User: What surface does this minibinder cover on its target, an addiction module antidote protein from Actinomycetota?

Target: MDLSEKYKKFDAADYLKDLDDVAAFLEGALEDSLEDPTAVPHALGIIARSQNMSELARRVGMSRDGLYKALSTDGNPTWSTILKVTNALGLRFELHSVA

Starting binder: SRIITARIEVELGGRPYTAKVYIRDDPERGPAATFILRNRDEDSPPIFVAFREDEPRFPVVRAIMELVDEGRSLEPIREDIERMLLERLGLPPN

Structure prediction before any mutation:
């Protein structure tokens, strides 16, 4: 049995109850981005499905299909797109020194 | 807050996965965990799994935090991690 096919019904977005859960989820994807540059687009795509996708696309100035493709595993969204999406979700990036 | 990270090799539904876990450890908001599961044998999209503090199996996440803080391997709790992930994904036990 191919787990990837079985897991098409599972959606992590169902377990993101509020904005704090969304932020923690995205922070995990950011950490993973050092090894997988598609992690953040993919995580944002999951988050976007839990929201009004058409409204999110409107706020960031993209078509609904365009936003879906940008946030897919194979997407390569610009930094501007990522910032617009996170801002539209009510999130901000913060930088902290690790030293 | 900080992000606690770890990884462990698991078997899910008879398939080998690398499970990377990212735990935000926030004293005010409580810990929250995200697992990112990648099939080791296939180039398929990763599976993201989130866990909240109020869930029955969240003590497994706290055990991960303790082992990482102590610099210890996650292998002693690998089967617990597998069980937690399988239940969330709606799959039978290994």
């Amino acid at each position: 049995m191919d787990l990837s096919e079985k897991y098409k019904k599972f959606d992590a977005a169902d377990y993101l109850k509020d904005l704090d859960d969304v932020a923690a989820f995205l922070e995990g994807a950011l950490e993973d981005s050092l090894e997988d540059p598609t992690a953040v687009p993919h995580a944002l795509g999951i988050i976007a499905r839990s929201q009004n996708m058409s409204e999110l696309a409107r706020r960031v100035g993209m078509s609904r299909d365009g936003l879906y493709k940008a946030l897919s595993t194979d997407g390569n969204p610009t930094w501007s797109t990522i910032l617009k999406v996170t801002n539209a979700l009510g999130l901000r990036f913060e930088l902290h020194s690790v030293a | 807050s900080r992000i606690i990270t770890a990884r462990i090799e698991v078997e899910l539904g008879g398939r080998p996965y690398t499970a990377k876990v990212y735990i935000r450890d926030d004293p005010e908001r409580g810990p929250a965990a995200t697992f990112i599961l990648r099939n080791r044998d296939e180039d398929s999209p990763p599976i993201f799994v989130a866990f909240r503090e109020d869930e029955p199996r969240f003590p497994v996440v706290r055990a991960i935090m303790e082992l990482v803080d102590e610099g210890r391997s996650l292998e002693p709790i690998r089967e617990d991690i597998e069980r937690m992930l399988l239940e969330r994904l709606g799959l039978p036990p290994n």

Advisor: It covers a largely helical surface, where target F10, F25 and I46 offer hydrophobic contacts and target D20, D32, E35 and D36 carry negative charge. All structures and binding effects here are computed, not measured.

User: With the starting binder as the baseline, what does R7E+E11T do?

Advisor: Binder R7 forms a salt bridge with target E35, while E11 has no stable contact. The variant is predicted to bind better and becomes the baseline. Neither new residue holds a contact, and binder E42 no longer sits near the like-charged target D2. The contacts do not clearly explain the gain.

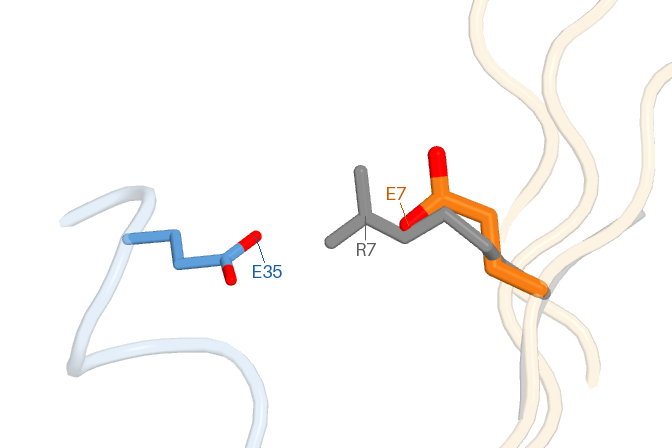
R7E is shown with target E35, with the old side chain gray, the new one orange and the target blue. Dashes in these pictures mark polar contacts in a single prediction; the text follows the consensus of the predictions, so the two can differ.

User: What about G30R+V49P?

Advisor: Binder G30 has no lasting contact, and V49 rests against target F10. Predicted affinity decreases sharply, and no reliable binding pose emerges. Proline may disrupt the fourth strand, though either swap could be responsible.

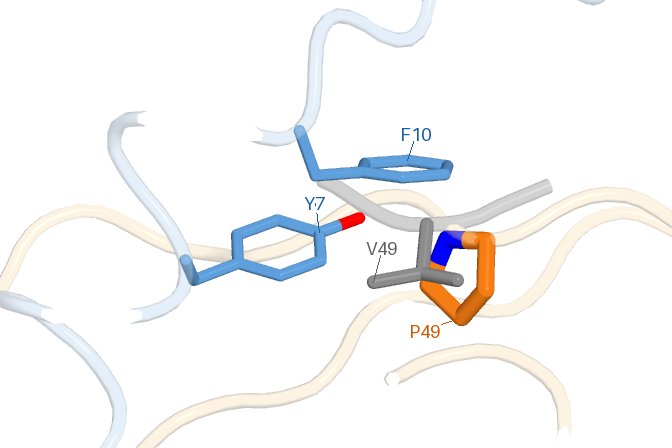
V49P is shown with target Y7 and F10.

User: And D43P+A50F?

Advisor: Binder D43 is a loop residue with no stable contact, and A50, on the fourth strand, touches target F25. This variant is predicted to bind far better, so both swaps join the baseline. P43 stays unengaged, while F50 reaches target L16, D21, A24 and F25. The ring probably fills space that alanine leaves empty, although its effect is not isolated.

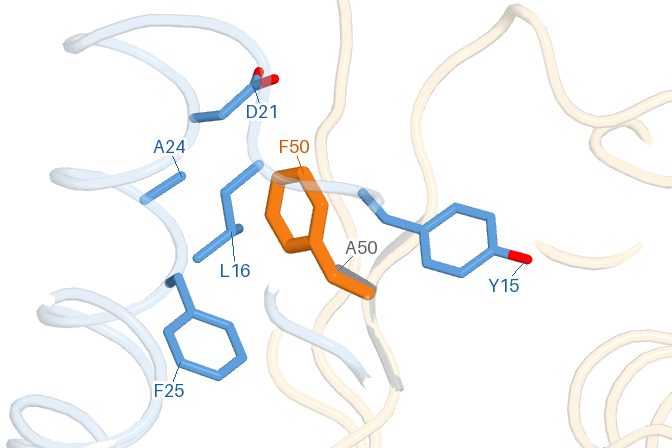
A50F is shown with target L16, D21, A24 and F25.

User: How does R52E+R88L fare?

Advisor: Binder loop residue R52 pairs with target D20 and D21, and helix residue R88 lies against target F10 and Y15. The predicted effect is strongly negative. E52 puts negative charge beside target D21, and L88 only grazes target F10. Repulsion and lost packing may both contribute.

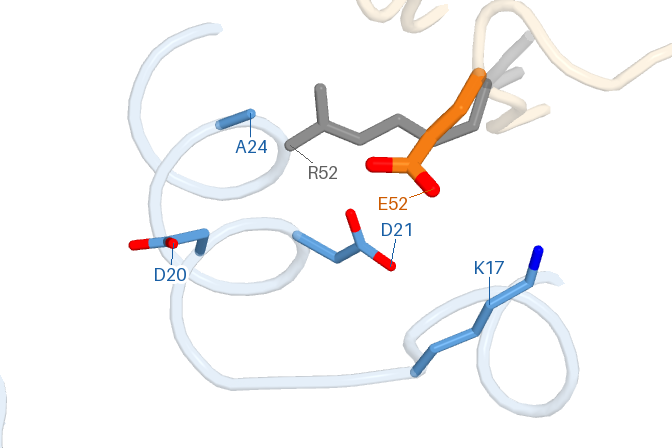
R52E is shown with target K17, D20 and D21.

User: What happens with R38W+F48L?

Advisor: Binder R38 bridges target D32 and D36, while F48 nestles among target F25, A39, H42 and I46. The swaps are expected to reduce affinity greatly. There is no dependable pose, plausibly because a charge and a well-packed ring disappear together.

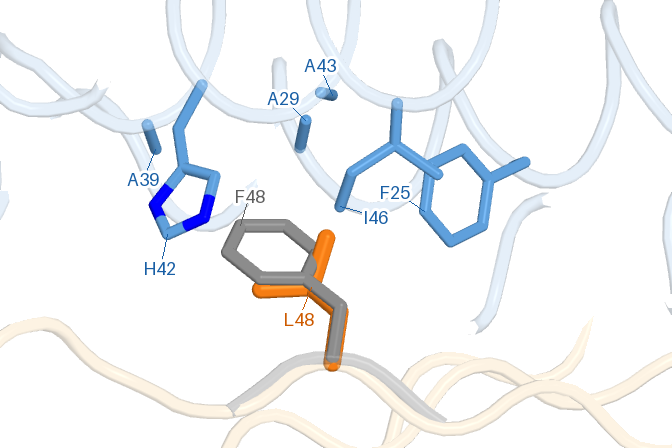
F48L is overlaid on the earlier design's pose, with target F25, A39, H42 and I46.

User: What about I3Y+R24M?

Advisor: Binder I3 touches target E27 and E31, while R24 pairs with target D20 and E27 and touches A24. Predicted affinity is about the same, so the baseline stays. Y3 contacts target E27, and M24 contacts target A24 and E27. Packing may compensate for the lost salt bridges.

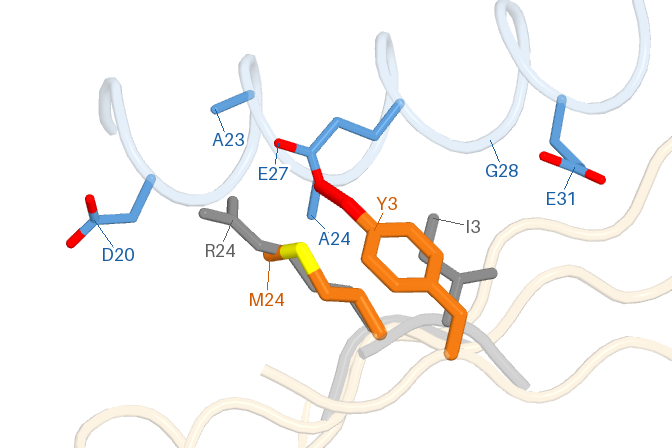
I3Y+R24M is shown with target D20, A24, E27 and E31.

User: And I3K+G90F?

Advisor: Binder I3 rests on target E27 and E31, and loop residue G90 skims target Y7. The predicted effect is neutral. K3 and F90 merely brush those same partners, suggesting that neither the charge nor the ring is well engaged.

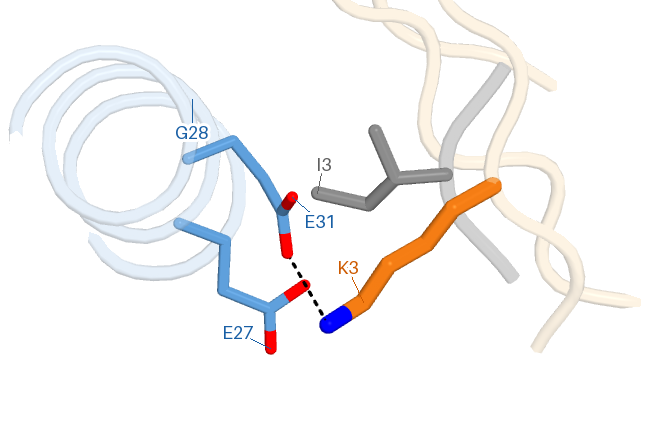
I3K is shown with target E27, G28 and E31.

User: What does I36Y+R38K do?

Advisor: On the binder's third strand, I36 touches target D32, and R38 pairs with target D32 and D36. The variant is predicted to bind much worse. Y36 touches both acids and hydrogen-bonds to target D36, but K38 holds no contact. Lysine may fail to span the acids as arginine's broad tip does, or the tyrosine may crowd it out.

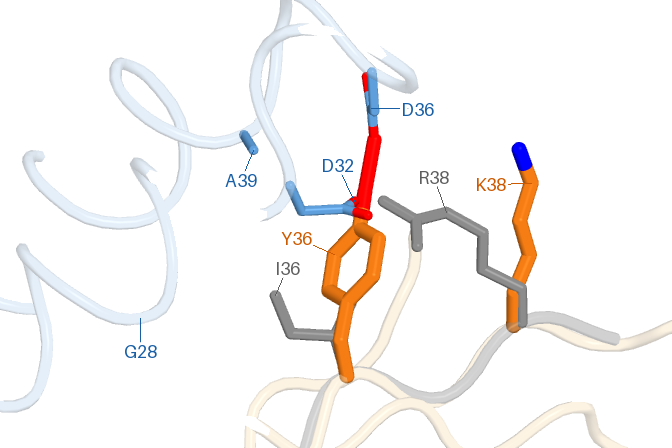
I36Y+R38K is shown with target D32 and D36.

User: How about K20G+R38L?

Advisor: Binder K20 forms a salt bridge with target E35, and R38 with target D32 and D36. This pair is expected to hurt badly, and no convincing pose remains. Removing two positive charges facing an acidic patch is a likely cause, and glycine may also loosen the second strand.

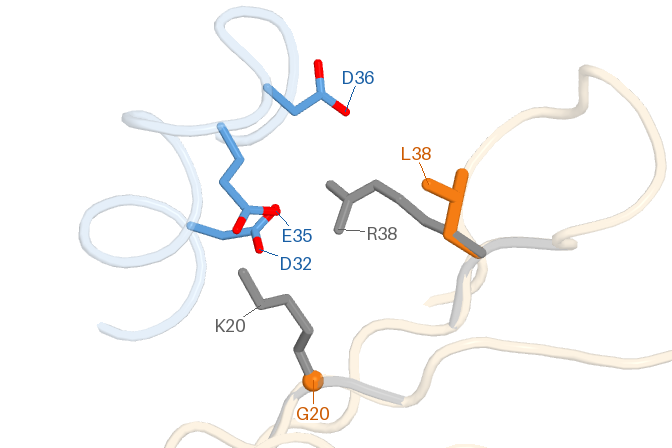
K20G+R38L is overlaid on the earlier design's pose, with target D32, E35 and D36.

User: And R24K+R29K?

Advisor: Binder R24 pairs with target D20 and E27, and R29 with target D18 and D20. Predicted affinity holds level. Each lysine keeps a salt bridge, K24 to target E27 and K29 to target D20, so arginine's shape seems dispensable here.

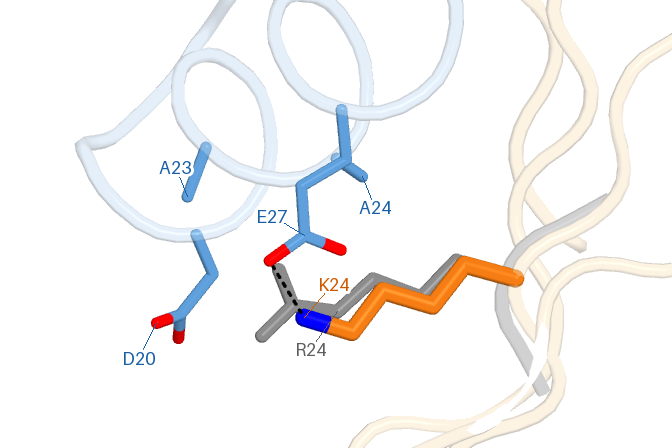
R24K is shown with target D20, A24 and E27.

User: What comes of F50M+R88N?

Advisor: Binder F50 sits against target L16, D21, A24 and F25, and R88 against target F10 and Y15. Predicted affinity decreases steeply, with no trustworthy pose. Flexible methionine and short asparagine may both cover these patches poorly, but their effects cannot be separated.

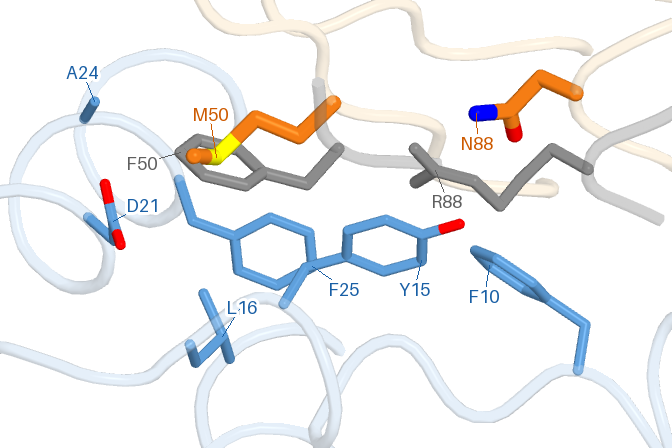
F50M+R88N is shown with target F10, Y15, L16 and F25.

User: What about D26K+P45H?

Advisor: Binder D26 has no stable contact, and loop residue P45 grazes target H42 and T73. The variant is predicted to bind about as well as the baseline. K26 gains a salt bridge to target D20, and H45 brushes target T73. The bridge may add little because binder R24, R29 and R52 already engage that acid.

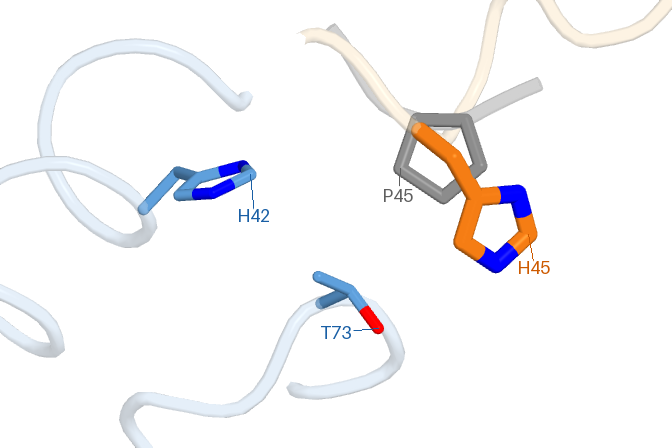
P45H is shown with target H42 and T73.

User: How does Y22M+L89P fare?

Advisor: Binder Y22 lies across target G28, E31 and D32, hydrogen-bonding to the last, and L89 touches target F10. The swaps are expected to reduce affinity. M22 keeps target G28 and E31 but loses D32, while P89 only skims target F10 and Y15. The lost contacts could matter, as could proline straining the binder's second helix.

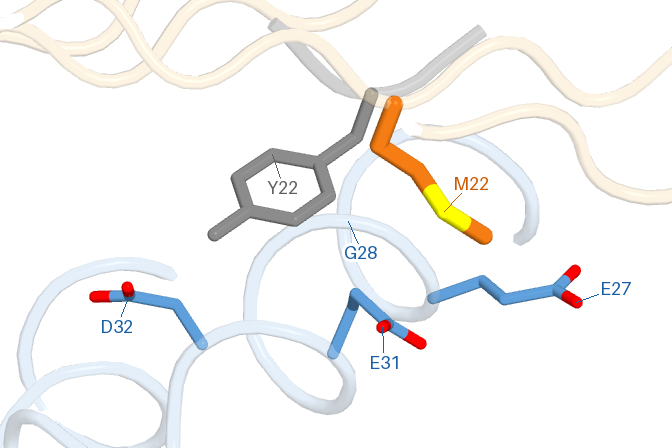
Y22M is shown with target G28, E31 and D32.

User: And T11E+F48Y?

Advisor: Binder T11 has no lasting contact, while F48 meets target F25, A39, H42 and I46. Essentially no change in affinity is predicted. E11 stays unengaged, and Y48 keeps target F25, H42 and I46 while hydrogen-bonding to the backbone of target A39. Preserving the ring seems sufficient.

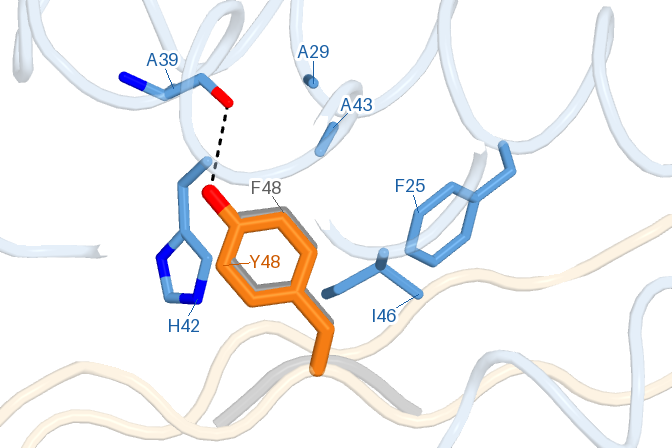
F48Y is shown with target F25, A39, H42 and I46.

User: What does Y22F+R88F do?

Advisor: Binder Y22 covers target G28, E31 and D32, and R88 leans on target F10 and Y15. The predicted effect is negative. Both phenylalanines keep those partners, but the hydrogen bond to target D32 is gone. Y22M loses it too, which points to the hydroxyl, although neither variant isolates it.

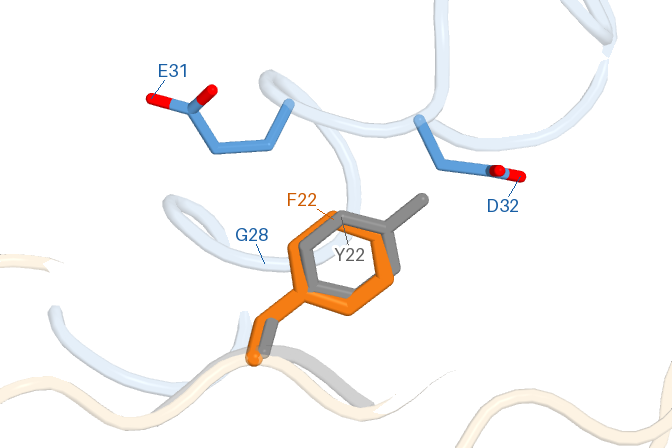
Y22F is shown with target G28, E31 and D32.

User: How about F48Y+F50A?

Advisor: Both binder rings touch target F25, with F48 also reaching target H42 and I46, and F50 target L16 and A24. The variant is predicted to bind far worse and has no reliable pose. Since Y48 is tolerated alongside T11E, losing the F50 ring is the likelier cause.

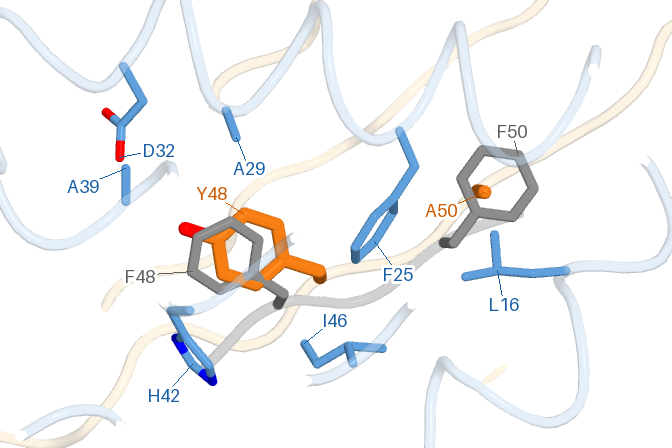
F48Y+F50A is shown with target L16, F25, H42 and I46.

User: And K20H+D26K?

Advisor: Binder K20 pairs with target E35, and D26 has no regular partner. The swaps are expected neither to help nor to hurt. H20 hydrogen-bonds to target E35, and K26 pairs with target D20, perhaps offsetting the lost salt bridge.

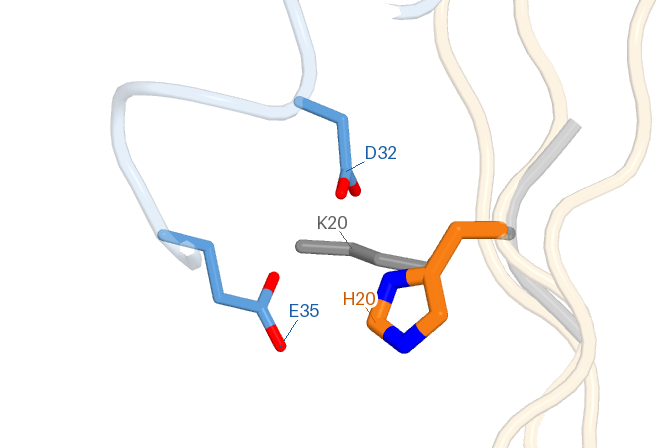
K20H is shown with target D32 and E35.

User: Which design comes out best overall?

Advisor: The baseline carrying R7E+E11T+D43P+A50F, which is predicted to bind far better than the start, with a confidently modelled interface.

Final binder: SRIITAEIEVTLGGRPYTAKVYIRDDPERGPAATFILRNRDEPSPPIFVFFREDEPRFPVVRAIMELVDEGRSLEPIREDIERMLLERLGLPPN

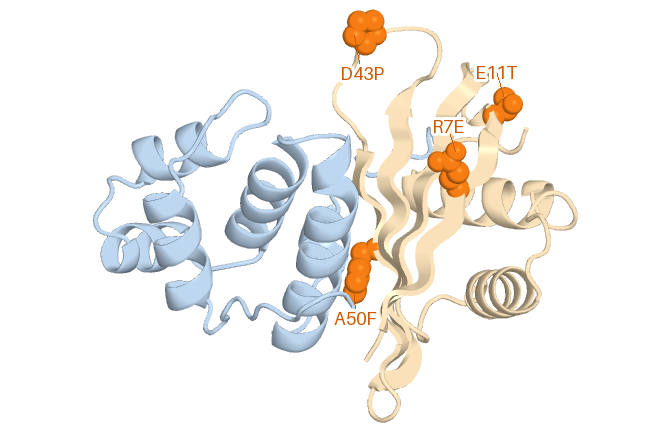
The final complex is shown with the target pale blue, the binder pale orange and the side chains of R7E+E11T+D43P+A50F as orange spheres.

User: What does this target want from a binder?

Advisor: The predictions favor an aromatic core bordered by positive charge, though paired swaps make each residue's role an inference. Around target F25, they favor phenylalanine at binder position 50 and phenylalanine or tyrosine at 48. Binder Y22 and R38 suit the acidic patch around target D32, and binder R52 suits target D20 and D21. Binder V49, R88 and L89 supply packing against target F10. Binder positions 3, 24, 26 and 29 are more forgiving.

The predictions argue against removing the core rings, replacing binder R38 or R88, dropping the Y22 hydroxyl, placing an acid beside target D21, or putting proline at binder position 49 or 89.